# Fitting an antibody to a cupin domain

An arginine stands out at this site, set in a loop with acidic neighbours beside strands bearing aromatic and aliphatic side chains. It belongs to the target, an (S)-ureidoglycine aminohydrolase cupin domain-containing protein from Pseudomonadota. All structures and binding effects here are computed, and none has been tested by experiment.

Target sequence: MKTVIAFANSTAEPSTYRPAPERILAGDPVQTATLHFTSADGRFSAGTWAAERGTWRVVFTESEFCHLLEGVIVVTDEAGTRTTFRAGDAFVSPAGFTGTWEIVEPARKLFAFYEVPSAPDHP

Starting antibody Fv: VH: EVQLVQSGAEVKKPGSSVKVSCKASGYTLGDYFLSWVRQAPGQGLEWMGVIIAKHLFPNYAQKFQGRVTITADESTSTAYMELSSLRSEDTAVYYCARGFGFKRSVLAYWGQGTLVTVSS VL: NFMLTQPHSVSESPGKTVTISCTRSSGTIGLALVQWYQQRPGSAPTTVIYENDNRPSGVPDRFSGSIDSSSNSASLTISGLKTEDEADYYCQSGDRITQTLVFGGGTKLTVL

In silico complex, binder last:
Amino acid sequence: MKTVIAFANSTAEPSTYRPAPERILAGDPVQTATLHFTSADGRFSAGTWAAERGTWRVVFTESEFCHLLEGVIVVTDEAGTRTTFRAGDAFVSPAGFTGTWEIVEPARKLFAFYEVPSAPDHP
Amino acid sequence: EVQLVQSGAEVKKPGSSVKVSCKASGYTLGDYFLSWVRQAPGQGLEWMGVIIAKHLFPNYAQKFQGRVTITADESTSTAYMELSSLRSEDTAVYYCARGFGFKRSVLAYWGQGTLVTVSS
Amino acid sequence: NFMLTQPHSVSESPGKTVTISCTRSSGTIGLALVQWYQQRPGSAPTTVIYENDNRPSGVPDRFSGSIDSSSNSASLTISGLKTEDEADYYCQSGDRITQTLVFGGGTKLTVL
Repeated sequence: MKTVIAFANSTAEPSTYRPAPERILAGDPVQTATLHFTSADGRFSAGTWAAERGTWRVVFTESEFCHLLEGVIVVTDEAGTRTTFRAGDAFVSPAGFTGTWEIVEPARKLFAFYEVPSAPDHP
Repeated sequence: EVQLVQSGAEVKKPGSSVKVSCKASGYTLGDYFLSWVRQAPGQGLEWMGVIIAKHLFPNYAQKFQGRVTITADESTSTAYMELSSLRSEDTAVYYCARGFGFKRSVLAYWGQGTLVTVSS
Repeated sequence: NFMLTQPHSVSESPGKTVTISCTRSSGTIGLALVQWYQQRPGSAPTTVIYENDNRPSGVPDRFSGSIDSSSNSASLTISGLKTEDEADYYCQSGDRITQTLVFGGGTKLTVL
């Protein structure tokens, strides 16, 4: 049966985690994420995410769409450029992005990403 | 072509540390995820952590957080896994395994394994 | 997090077909792609199925993988069993949010 998935009606279980300690620059950025939908082939996912105050180094392996619902996030790229996102803002962290995320005020966001298939043959 | 060659077997005392190496050849170490997996005698496979290449920081299984350190040296094409505060239950064969590109989920190539025995 | 549950052992005669299940304890089996590894005694594991149903080069087509959403499980099927197929088999999936991997407990396949 195929129908729309309302996140409010989802029975998906949240996962709670922290960045590896070596990646934490400040605070204790405890994160909680729930995957409300994953496609049948396992490649597309959408869900909700939240984080407590803190700063950590990030690497994005897939491009991720983000829509911030609450809080304040400052993203700093490798060149040192800082971009501040607040509730209502939307952005994409492109695959290969490396930098830092600072949670200035506890944040919640919607997200979606797509996991590109592996190469057809062994490397 | 692609090979992961690990350091030799070690015998360690409880409370000490071990550092296992994994030398990569046939590819550029920094272009791939590299995971560490262990297997206690008669037991199954247990994922310990991964390093994301190109000076990326490691990510560890919660069970090993605080005791494991995974590093890589691109100049020597060698990755390392160090496990501290060893206990008898850490006796296992330790494997390094390479994923595909920026994907961590598929362990396509495996090292030969390194037996670490923890005994008094 | 979640666990992947496999039968401890399965056995079947040469030439027959065996199926090894891998059931995810929480969350949907399709949340992350499933790999299968073969490990012969004294050897490192090798990949026989990756990303649910793909065979690496050199793996015979009598090995196949599948996902069954209704039972929340993945399966490895080996047809035309040969004695060299006697090995331990592990499923593996992950948690793409936390970027962690999880192995099943392993299944000893005996070919009688």

Numbering runs sequentially along each chain, without an antibody numbering scheme. Each trial mutates the best design so far, called the reference, and is compared with it.

## The light chain and CDR-H2

Q: What do light p.Tyr50Val and light p.Arg96Val do together in trial 1?

A: They are predicted to weaken binding, so the start remains the reference. A framework aromatic ring and a CDR-L3 positive charge both give way to small, branched hydrocarbons. Neither the start nor this variant can be placed reliably on the target, so contacts cannot explain the result.

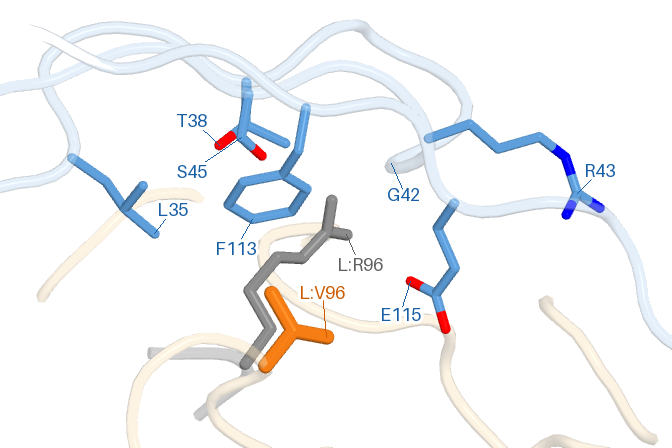
Light p.Arg96Val is shown with the old side chain in gray, the new in orange, and target residues including Arg43, Phe113 and Glu115 in blue. These views use one predicted model apiece and draw its polar contacts as dashes; a bond that most other predictions lack is treated as absent in the text.

Q: How does trial 2 fare with heavy p.Phe57Ala and light p.Thr98Asn?

A: The variant is less likely to bind, by the model, and is dropped. Alanine removes a broad packing surface from CDR-H2, while asparagine keeps the CDR-L3 position polar but changes its shape. With the binding geometry uncertain, either could be responsible.

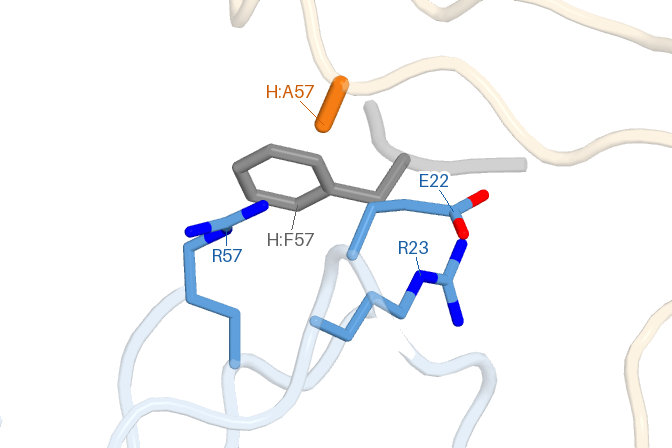
Heavy p.Phe57Ala appears with target Glu22, Arg23 and Arg57.

Q: What follows from light p.Leu33Pro in trial 3?

A: The mutation is predicted to be harmful and is not kept. Proline restricts the backbone and removes its amide hydrogen, which may distort CDR-L1. The loss of leucine's hydrophobic bulk could also matter, though no dependable contacts settle the question.

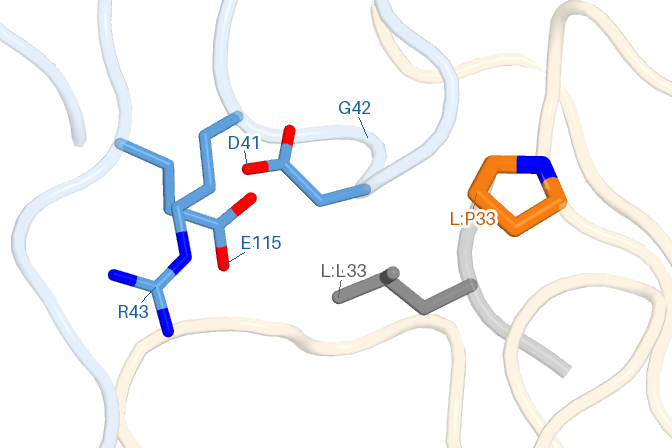
Light p.Leu33Pro appears with target Asp41, Gly42, Arg43 and Glu115.

Q: What happens when trial 4 combines heavy p.Phe57Tyr with light p.Leu33Pro?

A: Predicted binding is weaker than for the reference, which stays. Tyrosine adds a hydroxyl to the CDR-H2 ring, and the complex remains poorly defined. Because the proline is unfavorable alone, this pair says little about the tyrosine.

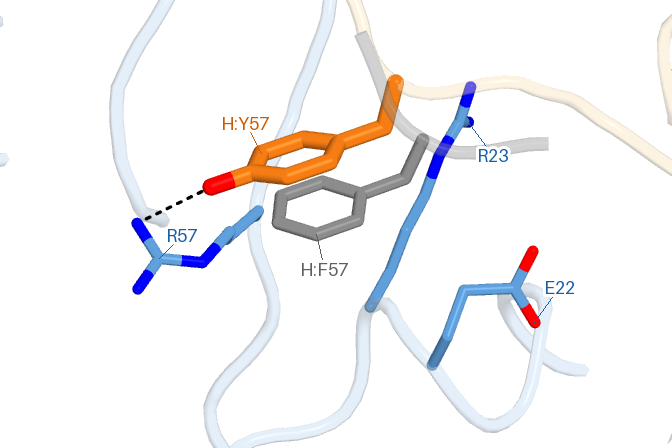
Heavy p.Phe57Tyr is drawn with target Glu22, Arg23 and Arg57.

Q: What is the effect of light p.Thr100Val in trial 5?

A: It is predicted to weaken binding and is set aside. Valine nearly matches threonine's shape but has a methyl in place of the hydroxyl. That hydroxyl may help organize CDR-L3, although no reliable contact accounts for the loss.

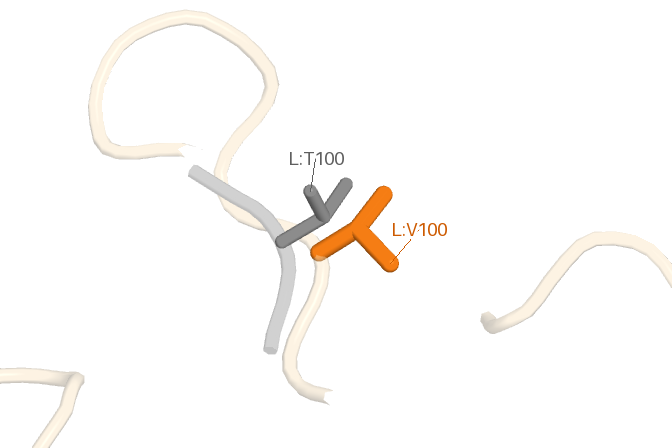
Light p.Thr100Val is shown with no target residue near enough to draw.

## CDR-H3 and the surrounding loops

Q: How do heavy p.Phe102Gln and heavy p.Lys103Met perform in trial 6?

A: The pair is predicted to be harmful, leaving the reference unchanged. Adjacent CDR-H3 positions lose an aromatic ring and a positive charge. The uncertain model of the complex cannot separate their effects.

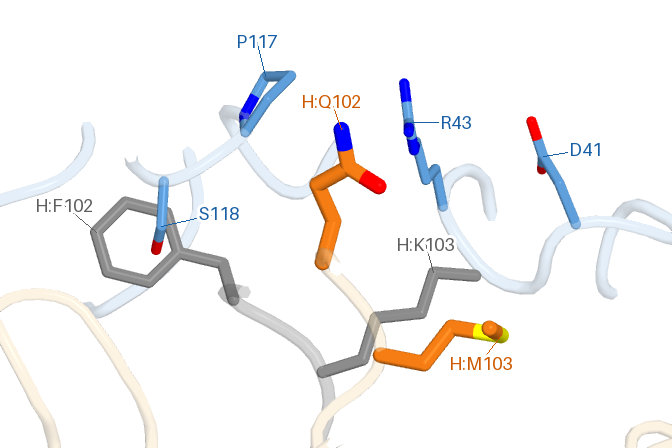
Heavy p.Lys103Met and p.Phe102Gln appear with target Asp41, Arg43, Pro117 and Ser118, with the old binder overlaid on the new pose.

Q: What does light p.Arg96Gln do in trial 7?

A: By the model, it makes binding less likely, so arginine stays. Glutamine can still form hydrogen bonds from CDR-L3, but it is shorter and neutral. This suggests that reach or charge matters, though the trial establishes no target partner.

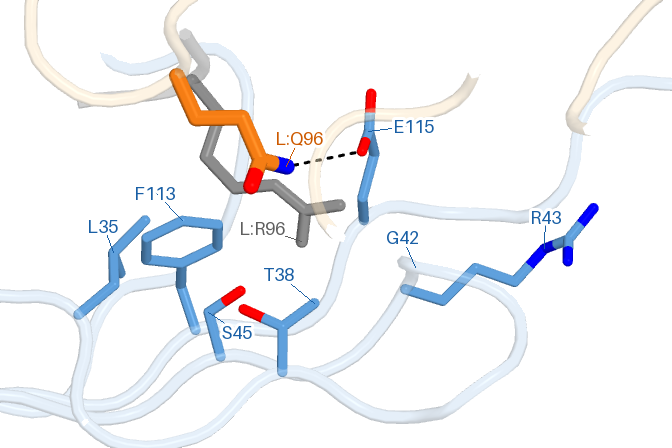
Light p.Arg96Gln is drawn with target residues including Gly42, Ser45, Phe113 and Glu115.

Q: How does heavy p.Phe33Tyr turn out in trial 8?

A: Weaker binding is predicted, and phenylalanine is retained. The added hydroxyl in CDR-H1 needs room and, if buried, a hydrogen-bond partner. It may lack either, but the interface is too uncertain to tell.

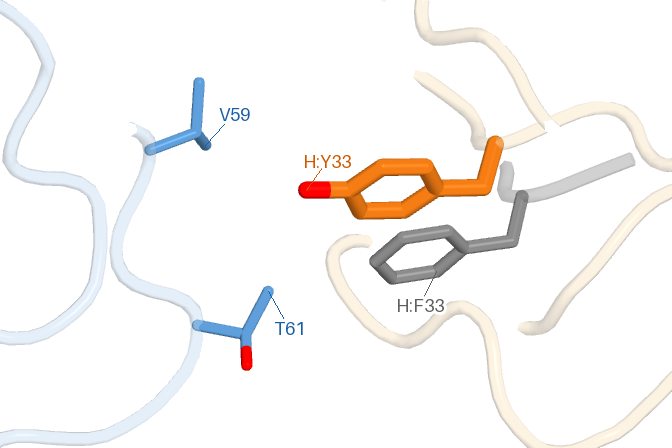
Heavy p.Phe33Tyr appears with target Val59 and Thr61.

Q: What comes of heavy p.Phe57Glu with heavy p.Phe102Thr in trial 9?

A: The variant is probably less likely to bind, by the model, and is not adopted. CDR-H2 and CDR-H3 each exchange a ring for a smaller charged or polar group. Lost packing surface is a plausible cause, without firm contacts to support it.

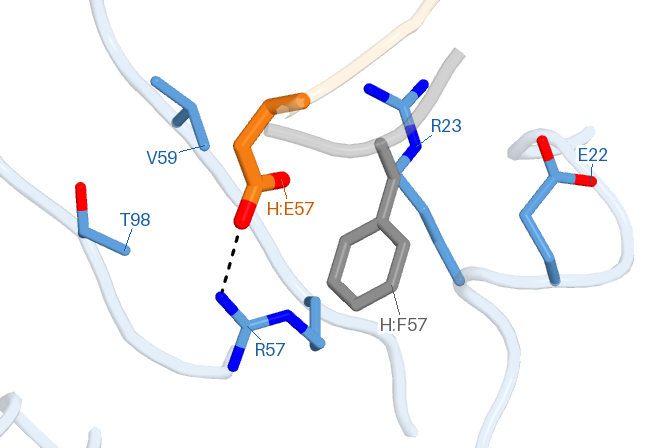
Heavy p.Phe57Glu is shown with target Glu22, Arg23, Arg57, Val59 and Thr98.

Q: How does light p.Arg96Thr compare with the reference in trial 10?

A: It is predicted to be harmful and is discarded. Its placement on the target is unresolved, but threonine, like glutamine and valine, lacks arginine's length and charge. A polar side chain alone seems insufficient at this CDR-L3 position.

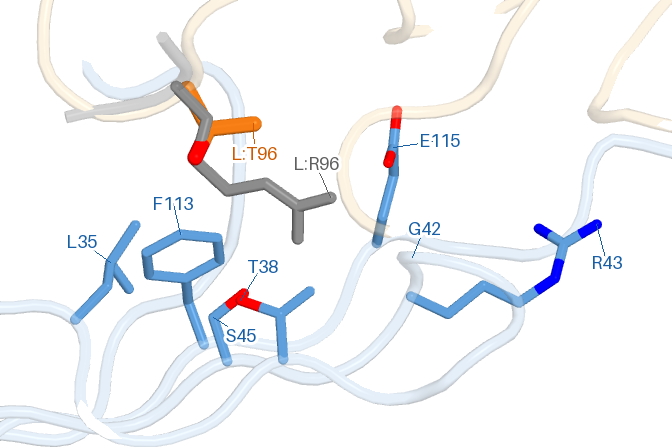
Light p.Arg96Thr appears with target residues including Gly42, Ser45, Phe113 and Glu115.

Q: What do heavy p.Phe57Arg and heavy p.Phe100Tyr yield in trial 11?

A: Together they are predicted to weaken binding, and neither is carried forward. CDR-H2 gains a flexible cation in place of a ring, and CDR-H3 gains a hydroxyl. No trustworthy contacts show which change is costly.

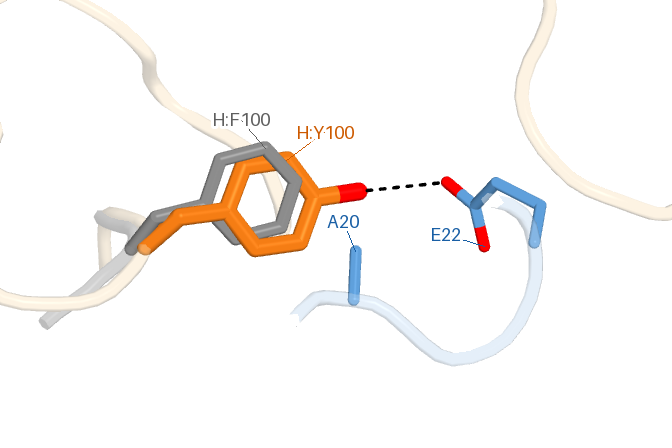
Heavy p.Phe100Tyr appears with target Ala20 and Glu22, with the old binder overlaid on the new pose.

Q: What is the result of heavy p.Tyr109His in trial 12?

A: Modelled binding weakens, so the start is still the reference. Histidine puts a smaller, more polar ring at the end of CDR-H3. It may support the loop less well, but contacts offer no explanation.

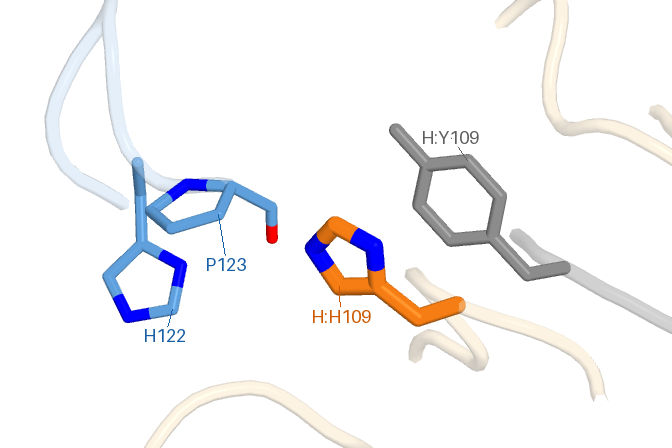
Heavy p.Tyr109His is drawn with target His122 and Pro123.

## CDR-H2 and CDR-L1

Q: What happens with heavy p.Phe57Tyr and light p.Ile29Gly in trial 13?

A: The pair is predicted to strengthen binding greatly, and this variant becomes the reference. Where the start has no settled placement, there is now a defined interface. Heavy Tyr57 lies against target Arg23 and Arg57, hydrogen-bonds to the latter, and uses its own backbone to hydrogen-bond to the former. Tyrosine suits such neighbours, offering a flat face for arginine to rest on and a polar tip.

Light Gly29 only grazes target Leu35 and Thr38. Removing the isoleucine side chain may relieve crowding or let CDR-L1 change shape. Neither mutation is tried alone, so the credit belongs to the pair.

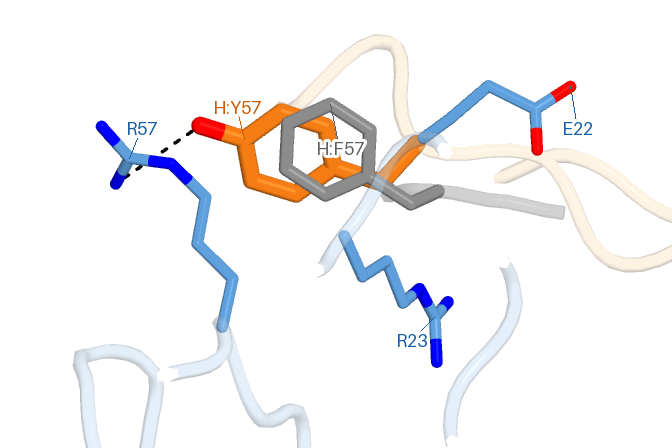
Heavy p.Phe57Tyr is shown with target Glu22, Arg23 and Arg57.

## The heavy-chain face

Q: What does heavy p.Phe100Arg do in trial 14?

A: It makes the design far more likely to bind, by the model, and is carried into a new reference. The old CDR-H3 phenylalanine rests against target Ser118 and Pro120. Arginine gives up the proline contact but keeps target Ser118, hydrogen-bonds to the backbone of target Ala119 and forms a salt bridge with target Asp121. A long, positive hydrogen-bond donor appears to match this acidic stretch better than a nonpolar ring.

Contacts also appear in CDR-H2, where heavy Ile52 meets target Arg23 and Val59, and heavy Lys54 meets that same valine. Some of the gain may therefore come from a closer overall fit.

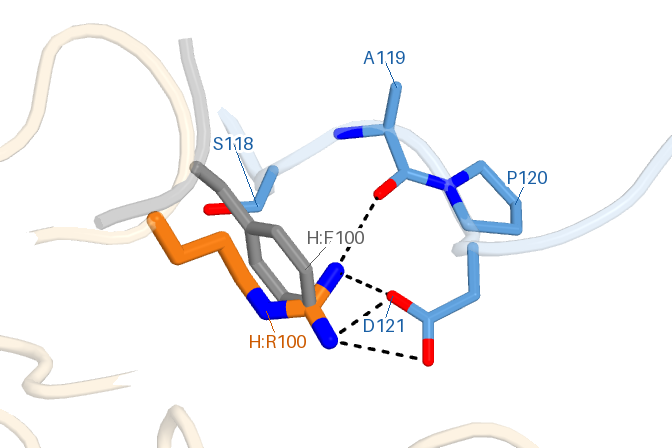
Heavy p.Phe100Arg appears with target Ser118, Ala119, Pro120 and Asp121.

Q: How do heavy p.Phe33Leu and heavy p.Phe102Val fare in trial 15?

A: They are predicted to be harmful, so both rings stay. In the reference, heavy Phe33 touches target Thr61, while heavy Phe102 covers target Val59, Thr61 and Gly96. The leucine makes no lasting target contact, and the valine only brushes target Thr61.

CDR-H2 loses packing too: heavy Ile52 with target Arg23, heavy Lys54 with target Val59, and heavy Tyr57 with target Glu22. The smaller side chains probably cannot fill the space, although their separate effects are unknown.

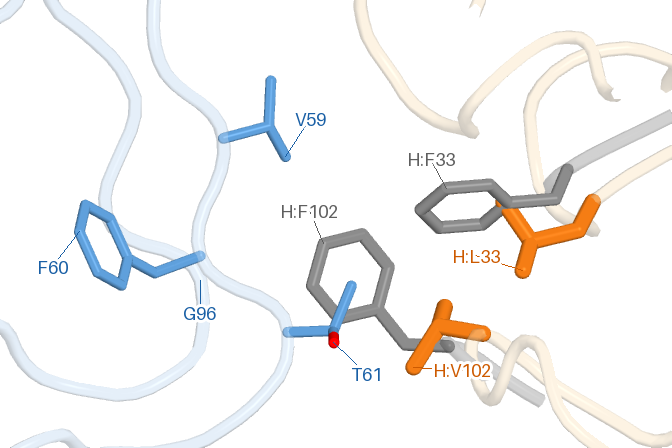
Heavy p.Phe102Val and p.Phe33Leu are drawn with target Val59, Phe60, Thr61 and Gly96.

Q: What is the effect of heavy p.Pro58Glu in trial 16?

A: It is predicted to be harmless but of no clear benefit, and the reference stands. The CDR-H2 proline sits against target Glu22. Glutamate keeps that contact and adds a hydrogen bond from its backbone to target Arg23, but brings its negative charge close to that of target Glu22.

Elsewhere, heavy Phe33 gains contact with target Val59, and heavy His55 gains hydrogen bonds to target Glu78 and Thr98. The packing that heavy Ile52 and Lys54 acquire in trial 14 disappears. These gains and costs may roughly cancel.

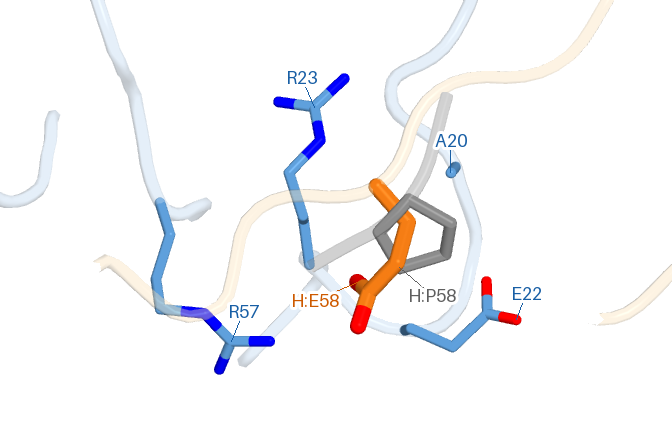
Heavy p.Pro58Glu appears with target Ala20, Glu22, Arg23 and Arg57.

## The whole interface

The best design is that of trial 14, carrying heavy p.Phe57Tyr, heavy p.Phe100Arg and light p.Ile29Gly. It is predicted to bind far better than the start, through a confidently modelled interface.

Final sequence: VH: EVQLVQSGAEVKKPGSSVKVSCKASGYTLGDYFLSWVRQAPGQGLEWMGVIIAKHLYPNYAQKFQGRVTITADESTSTAYMELSSLRSEDTAVYYCARGRGFKRSVLAYWGQGTLVTVSS VL: NFMLTQPHSVSESPGKTVTISCTRSSGTGGLALVQWYQQRPGSAPTTVIYENDNRPSGVPDRFSGSIDSSSNSASLTISGLKTEDEADYYCQSGDRITQTLVFGGGTKLTVL

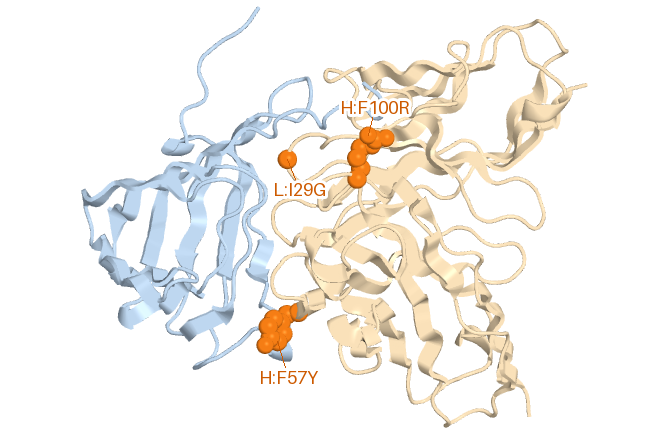
The final complex shows the target in pale blue, the binder in pale orange and the side chains that differ from the start as orange spheres.

The predictions favor long, positive side chains facing the target's C-terminal acids. Heavy Arg100 pairs with target Asp121, while heavy Lys103 and light Arg96 pair with target Glu115. Light Arg96 also lies against target Phe113 and hydrogen-bonds to target Ser45 and the Gly42 backbone, which may explain why shorter, neutral replacements fare poorly. The target's own loop arginine, Arg43, is met by an acid, light Glu51.

For packing, the models favor tyrosine at heavy 57 against target Arg23 and Arg57, accompanied by glycine at light 29, and phenylalanines at heavy 33 and 102 around target Thr61. Aliphatic side chains complete the surface, with light Leu33 against target Arg43 and Glu115, and light Ile97 against strand residues including target Tyr17 and Leu35.

The predictions argue against shortening and neutralizing light Arg96, shrinking heavy Phe33 and Phe102 together, adding a hydroxyl to heavy Phe33, or placing proline at light 33. They also favor keeping light Thr100 and heavy Tyr109, even though neither has a steady target contact in the final model.